# Side-chain changes in a minibinder against a Bacillus Rpn family protein

The target is an Rpn family recombination-promoting nuclease/putative transposase from the Bacillus cereus group, and the sequence used may represent one domain of it. The site is mostly helical and mixes hydrophobic surface with charged and polar side chains.

Target sequence: WEDILARWLLLFPAYEDEKLTTILEGIAMEKDPVLKKAIEDWERLSSDKDFLRLYEAREKAIKDRISEIETAEEKAAEKAAKEASIATKIEMIHNLIKVGVPIEKIAEATELSVEEVNEILKNKE

Starting binder sequence: SKEEKKMMLKLILRMRFQGNKELLKMSNKAADEGDAEKAFEVAKEFDEFDKKFEEKYKEVKNQ

Modelled complex:
Amino acid sequence: WEDILARWLLLFPAYEDEKLTTILEGIAMEKDPVLKKAIEDWERLSSDKDFLRLYEAREKAIKDRISEIETAEEKAAEKAAKEASIATKIEMIHNLIKVGVPIEKIAEATELSVEEVNEILKNKE
Amino acid sequence: SKEEKKMMLKLILRMRFQGNKELLKMSNKAADEGDAEKAFEVAKEFDEFDKKFEEKYKEVKNQ
Repeated sequence: WEDILARWLLLFPAYEDEKLTTILEGIAMEKDPVLKKAIEDWERLSSDKDFLRLYEAREKAIKDRISEIETAEEKAAEKAAKEASIATKIEMIHNLIKVGVPIEKIAEATELSVEEVNEILKNKE
Repeated sequence: SKEEKKMMLKLILRMRFQGNKELLKMSNKAADEGDAEKAFEVAKEFDEFDKKFEEKYKEVKNQ
């Protein structure tokens, strides 16, 4: 479990380091189907660098209009990602309560105060 | 390039979304199985994962 998550987390930070990514892919493909799928998704994202280069070479004519749309999309995507992270943390807090984890440990795992955890639980039945 | 930077930022956010979804699935499975230790470990891994991607996003954006 923890090894799977650690390998997953290393892959995302290693996006900028192809050597480390290659080593982790070899390990993952031999040992874990879930991590293998994550590596395959990472490889698909790595091919997006080649797409970016081709896009820049081909799509010069519409650049001004695309730039305005991309700026608005970028801001919306950033906001949506933060909101999704908060929603995910809240759901994990409920899962921890469901299995009987003490509130002090929940606060530790989520880096929240006990008061903040209690406030989250108050807002949902 | 500026275009490569924009695409890298989008990919970082997409990976953050995908990772959040997978970690939540693991948390839900642990909760359904009544495995408090695994649910706690997944919550800690989520917090670390989410922080790393937020930091990477800011790092790329400021390049």

The binder has 63 residues and two helices. It initially meets the target between E70 and E111, and also at W8 and F12. All structures and outcomes are computed, not measured, with each effect inferred by comparing predicted interfaces. Each trial alters the best design so far, called the template.

## The alanine patch and the surface around target M92

Trial 1 makes L13M and F17L in helix 1, and the pair is expected to hurt. M13 keeps the contact with target A77, but L17 only grazes A81 and A84, whereas F17 covers both along with A80. A broad ring probably suits this patch of small side chains better than leucine does.

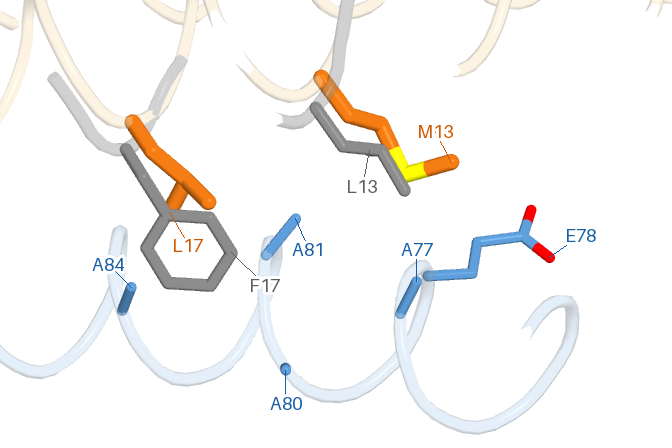
F17L and L13M near target A77, A80, A81 and A84, with old side chains gray, new ones orange and target residues blue. The close-ups each come from a single predicted structure, whose polar contacts are dashed; the text counts only contacts that most of the models share.

Trial 2, A30V in helix 1 with A43V in helix 2, is predicted to be damaging. Position 30 stays at the fringe of target V99. V43 presses against target M92, L96 and A109, which alanine hardly reaches, but the binder shifts and loses packing from K44 and D47. The extra bulk may prop the surfaces apart.

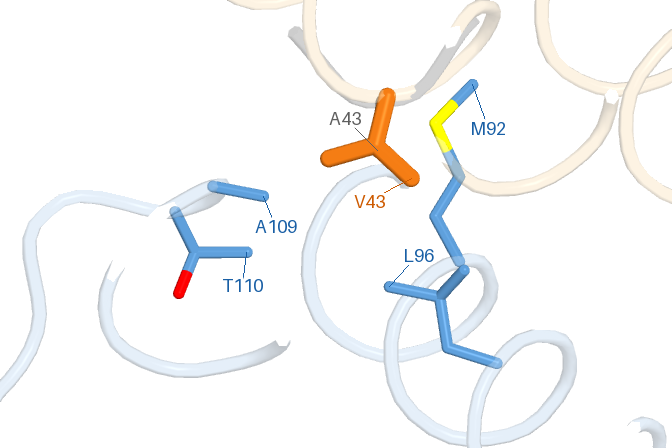
A43V beside target M92, L96, A109 and T110.

Trial 3 places A43F and F46Y in helix 2 and is expected to give a weaker binder. F43 reaches further than alanine, to target I93 and T110, and the Y46 substitution adds hydrogen bonding to S85. However, the pose moves, binder R16 loses its bond to S85, and F17 slips off A80 and A81. Crowding at position 43 is again plausible, though neither change is isolated.

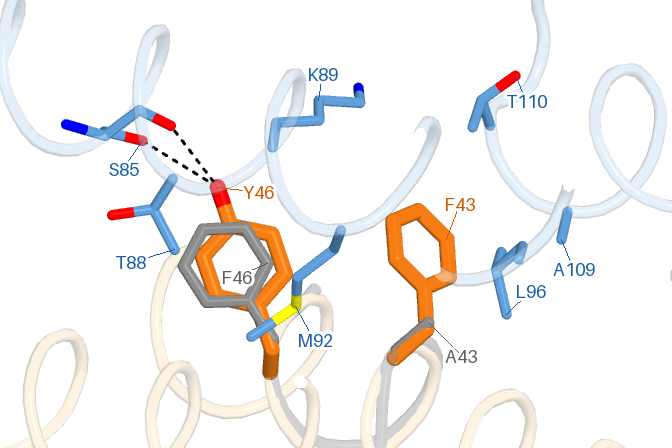
F46Y and A43F near target S85, M92 and L96, with the old binder laid onto the new pose.

## The acidic stretch from target E70 to E78

In trial 4, L9K in helix 1 and K61R in helix 2 are predicted to be tolerated, with no gain, so the template stays. K9 replaces a faint contact with target E74 by a salt bridge, and R61 preserves the bridge to E78. Exposed ion pairs compete with water, which may explain why the new one adds so little.

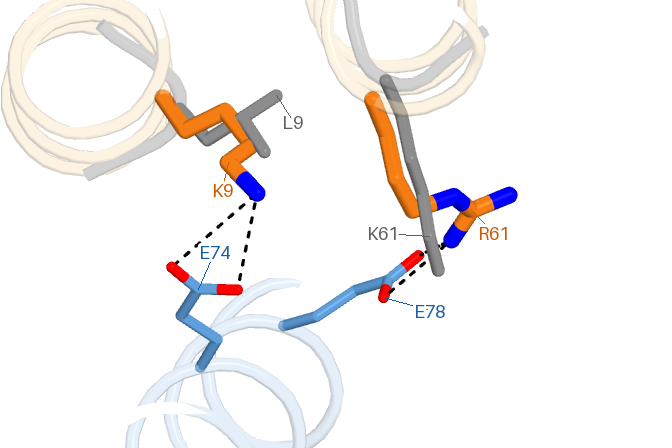
K61R and L9K with target E74 and E78.

Trial 5 introduces E3Y and V60A near opposite ends of the binder, is expected to make little difference, and is not kept. Neither original residue has a steady target contact. Although the pose shifts, Y3 only brushes target E70 and A60 remains unengaged.

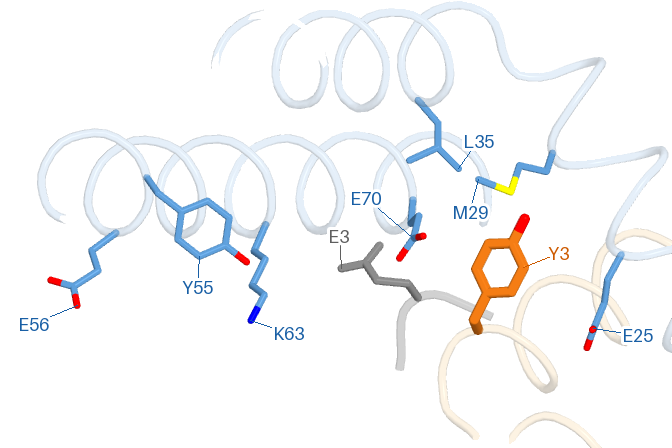
E3Y shown with target Y55, E56, K63 and E70.

Trial 6 combines E4A and K6E early in helix 1 and is predicted to be damaging. Position 4 has no steady partner before or after, while the charge reversal at position 6 removes the salt bridge to target E70. The binder moves and finds contacts with target I62 and I66, which apparently do not compensate.

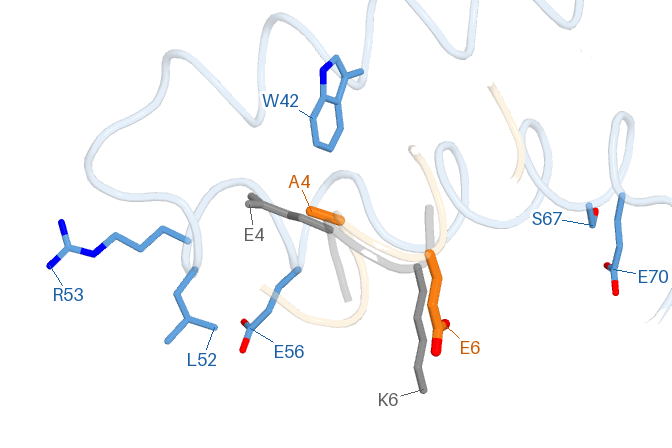
E4A and K6E shown with target E56, S67 and E70.

## The binder loop and contacts with target N95 and W8

Trial 7 changes the loop between the helices with G34S and D35Q, and is expected to hurt badly. The original residues only skim target V99, and the variant cannot be placed reliably, so its contacts are unknown. Glycine permits backbone angles that other residues disfavor, and the turn may depend on it, although D35Q could also contribute.

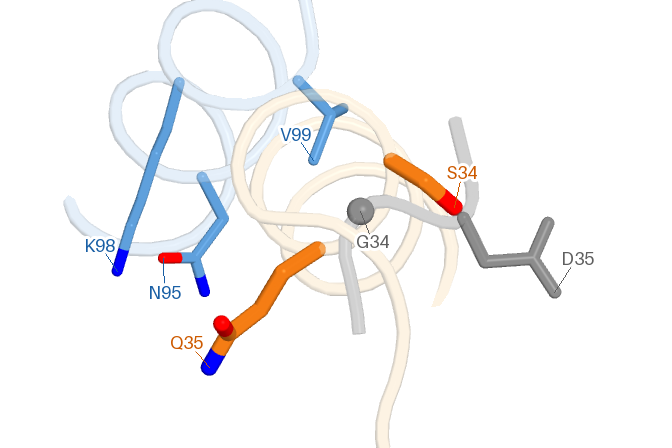
D35Q and G34S laid onto the template's pose, near target N95, K98 and V99.

With N28L in helix 1 and F49L in helix 2, trial 8 is expected to yield a far weaker binder. In the template, N28 hydrogen-bonds to target N95 and F49 rests against W8. Leucine supplies neither an amide nor a ring. Either loss could matter, but the modelled complex is too uncertain to show what happens.

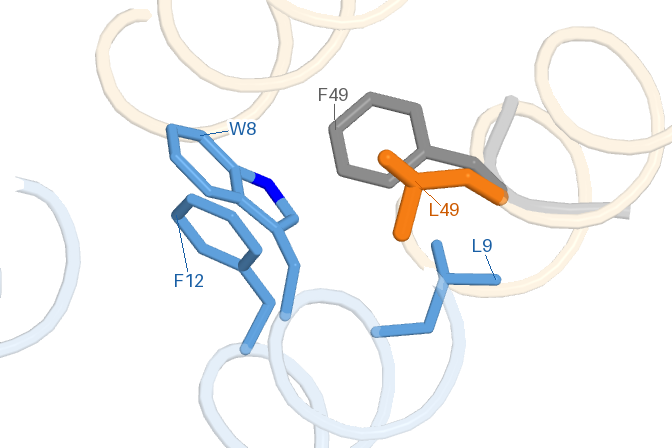
F49L laid onto the template's pose, near target W8, L9 and F12.

## Target S85 to E111 and the N-terminal aromatic patch

Trial 9 pairs R16K in helix 1 with D47T in helix 2 and is predicted to be advantageous. K16 retains the hydrogen bond to target S85. D47 forms a salt bridge with target K89 but lies close to the similarly charged E111, whereas T47 gives up the bridge and bonds to the backbone of A109. In the shifted pose, binder Y57 gains a hydrogen bond to E78 and N20 loses one to S85. Relief of charge repulsion is a plausible but unisolated cause, and both changes enter the template.

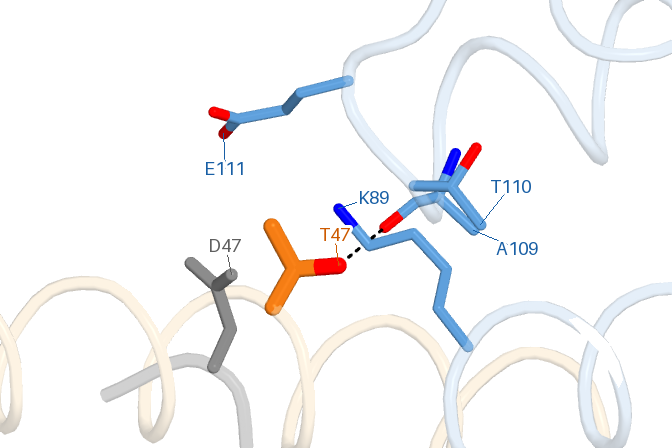
D47T among target K89, A109, T110 and E111.

Trial 10, L11M in helix 1 with F40M in helix 2, is predicted to be neutral and leaves the template unchanged. M11 reaches target F12 and D17, where leucine has no steady contact. M40 keeps the ring's contacts with target K105 and A109 and adds L96 and V101. Wider contact alone brings no predicted benefit here.

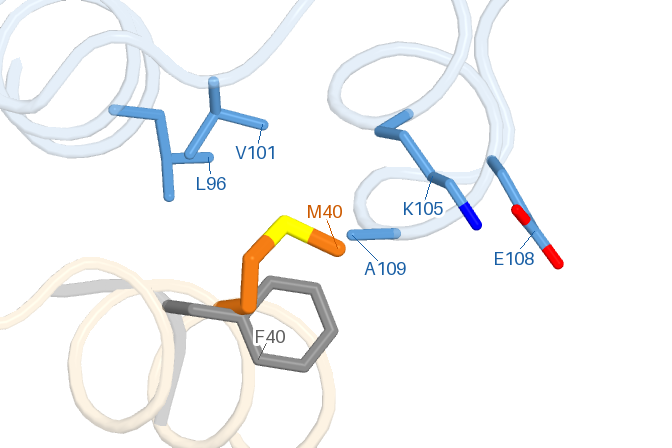
F40M near target L96, V101, K105 and A109.

The helix 1 changes of trial 11, L11F and L23F, are predicted to be tolerated but are not adopted. Position 11 still lacks a steady partner, and position 23 remains at the edge of target M92. The larger rings appear to find little additional surface.

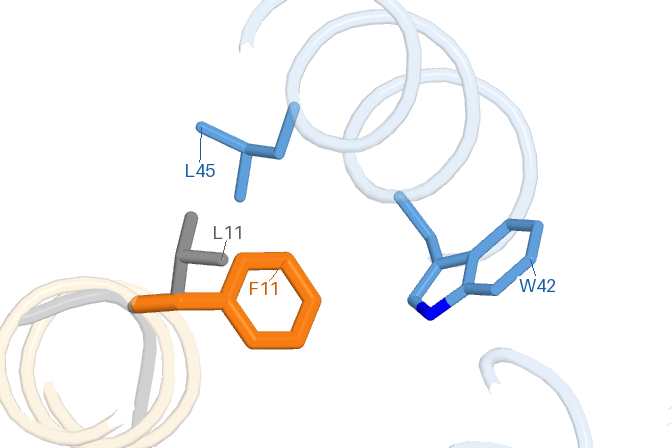
L11F with target W42 and L45, the old binder laid onto the new pose.

Trial 12 makes M15L in helix 1 and D50W in helix 2, which together are expected to hurt. L15 keeps methionine's contact with target W8 and adds L5. W50 lies against target S85, I86 and K89, where aspartate makes only light contact. These gains do not explain the result, though losing an acid near K89 may be a cost.

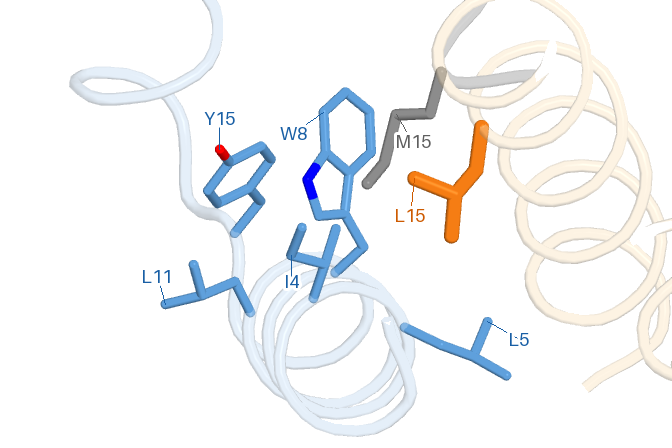
M15L near target I4, L5 and W8.

In trial 13, L9M in helix 1 and F46R in helix 2 are expected to have little effect, and the template stands. M9 loses the faint contact with target E74. R46 still lies along target T88 and M92 and bonds to S85, while binder K16 loses that bond. Its positive charge close to target K89 may offset any benefit.

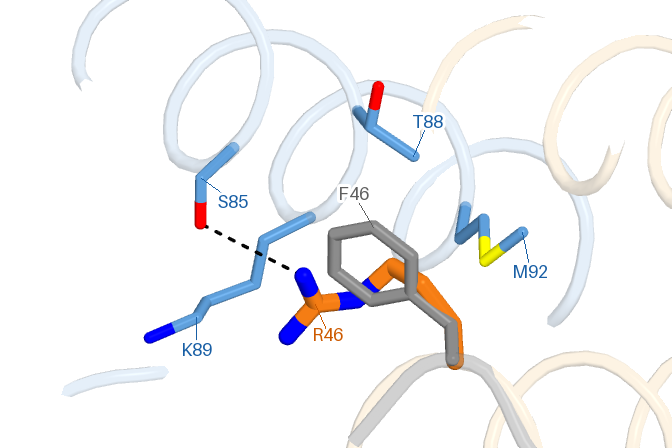
F46R among target S85, T88, K89 and M92.

Trial 14 puts I12L and S27P into helix 1 and is predicted to be severely damaging. I12 has no steady target contact, whereas S27 sits against target M92 and hydrogen-bonds to N95. No dependable arrangement emerges for the variant. Proline removes the hydroxyl and tends to break helices, making it the likelier cause.

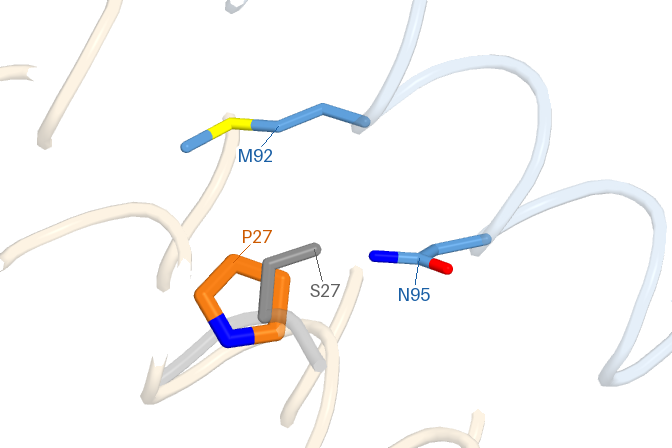
S27P laid onto the template's pose, beside target M92 and N95.

Trial 15 puts F40L and F46W into helix 2 and is expected to give a stronger binder. L40 keeps contact with target K105 and exchanges A109 for L96. W46 spans target S85, T88, K89 and M92 as phenylalanine does, but its larger ring may cover them more fully. The pose shifts, binder T47 gains contact with T110, and K16 loses its bond to S85. Both changes are carried forward, their separate contributions unresolved.

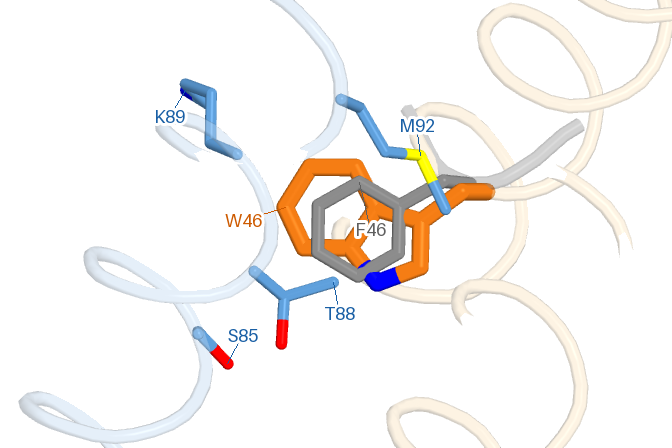
F46W with target S85, T88, K89 and M92, the old binder laid onto the new pose.

## The flanks at target E70 and F12

Trial 16, K6R with Q18A in helix 1, is expected to hurt. R6 extends lysine's salt bridging from target E70 to E74 as well, and position 18 stays unengaged. The binder shifts, but the contacts offer no clear reason for the decline.

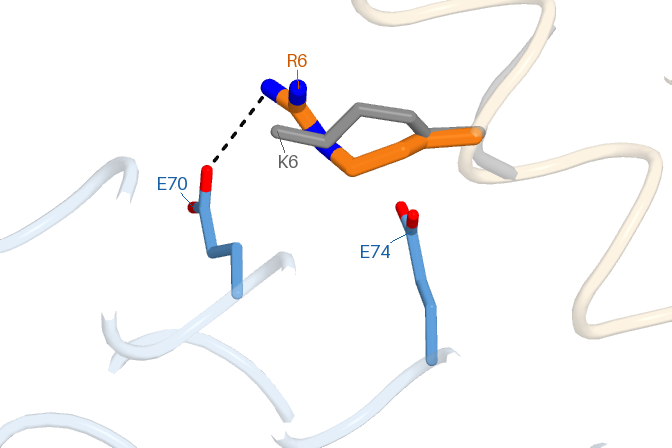
K6R with target E70 and E74, the old binder laid onto the new pose.

In trial 17, L23G in helix 1 and F53I in helix 2 are predicted to be damaging. Position 23 makes only marginal contact either way. F53 rests on target F12, whereas I53 merely grazes L5 in an altered pose. Both the lost aromatic contact and glycine's low helix propensity could contribute.

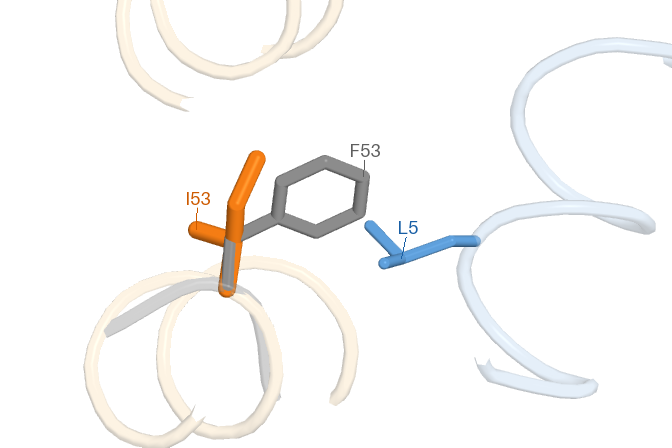
F53I near target L5, with the old binder laid onto the new pose.

Trial 18 combines F17M in helix 1 with K56D in helix 2, and the variant is expected to be a weaker binder. M17 keeps target A84 and adds A81, while D56 leaves F12 for I4 and W8, hydrogen-bonding to the latter. The binder's N-terminal end gains contact with target W1, but K6 loses its bridge to E70 and D50 its bond to S85. The rearrangement seems to cost more than it gains.

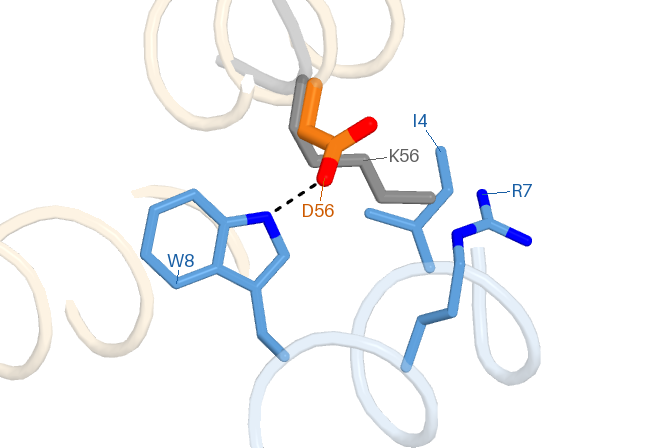
K56D with target I4, R7 and W8, the old binder laid onto the new pose.

## The whole interface

The best design comes from trial 15 and carries R16K, F40L, F46W and D47T. It is expected to be a far stronger binder than the starting design, and its interface is predicted with confidence.

Final binder sequence: SKEEKKMMLKLILRMKFQGNKELLKMSNKAADEGDAEKALEVAKEWTEFDKKFEEKYKEVKNQ

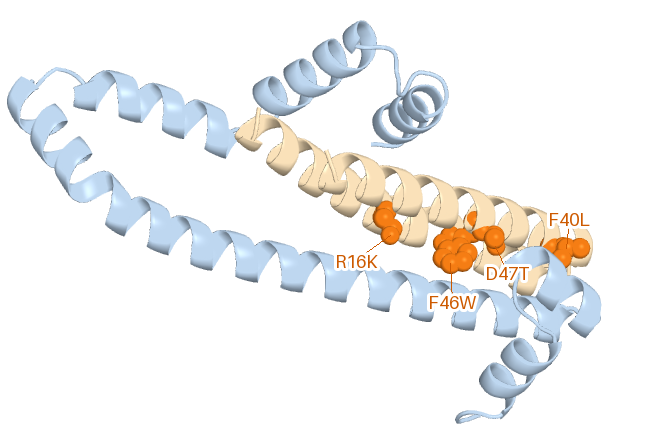
The final complex, with the target pale blue, the binder pale orange and side chains that differ from the start as orange spheres.

The predictions favor a hydrophobic center on helix 2, with tryptophan at binder position 46 over target S85 to M92 and leucine at 40 against L96. Beside target A109 and E111, they favor a small, uncharged hydrogen-bonding residue at 47, tested together with lysine at 16. Around this center, the best design retains polar S27 and N28 at target N95, D50 at S85, and aromatic F17 and F53 on A84 and F12. Binder K6, K51 and K61 pair with target glutamates, and D32 pairs with K98.

Because all changes come in pairs, the cautions about single positions are inferences. The predictions disfavor enlarging binder A43, replacing K6 or the rings at 17, 49 and 53, and placing tryptophan at 50 or an acid at 56. The largest predicted losses accompany changes to the G34–D35 loop, proline at 27, and leucines at 28 and 49. Overall, they favor side chains that fit the available space and local charge while preserving the helices and turn, since added contacts alone often bring no benefit.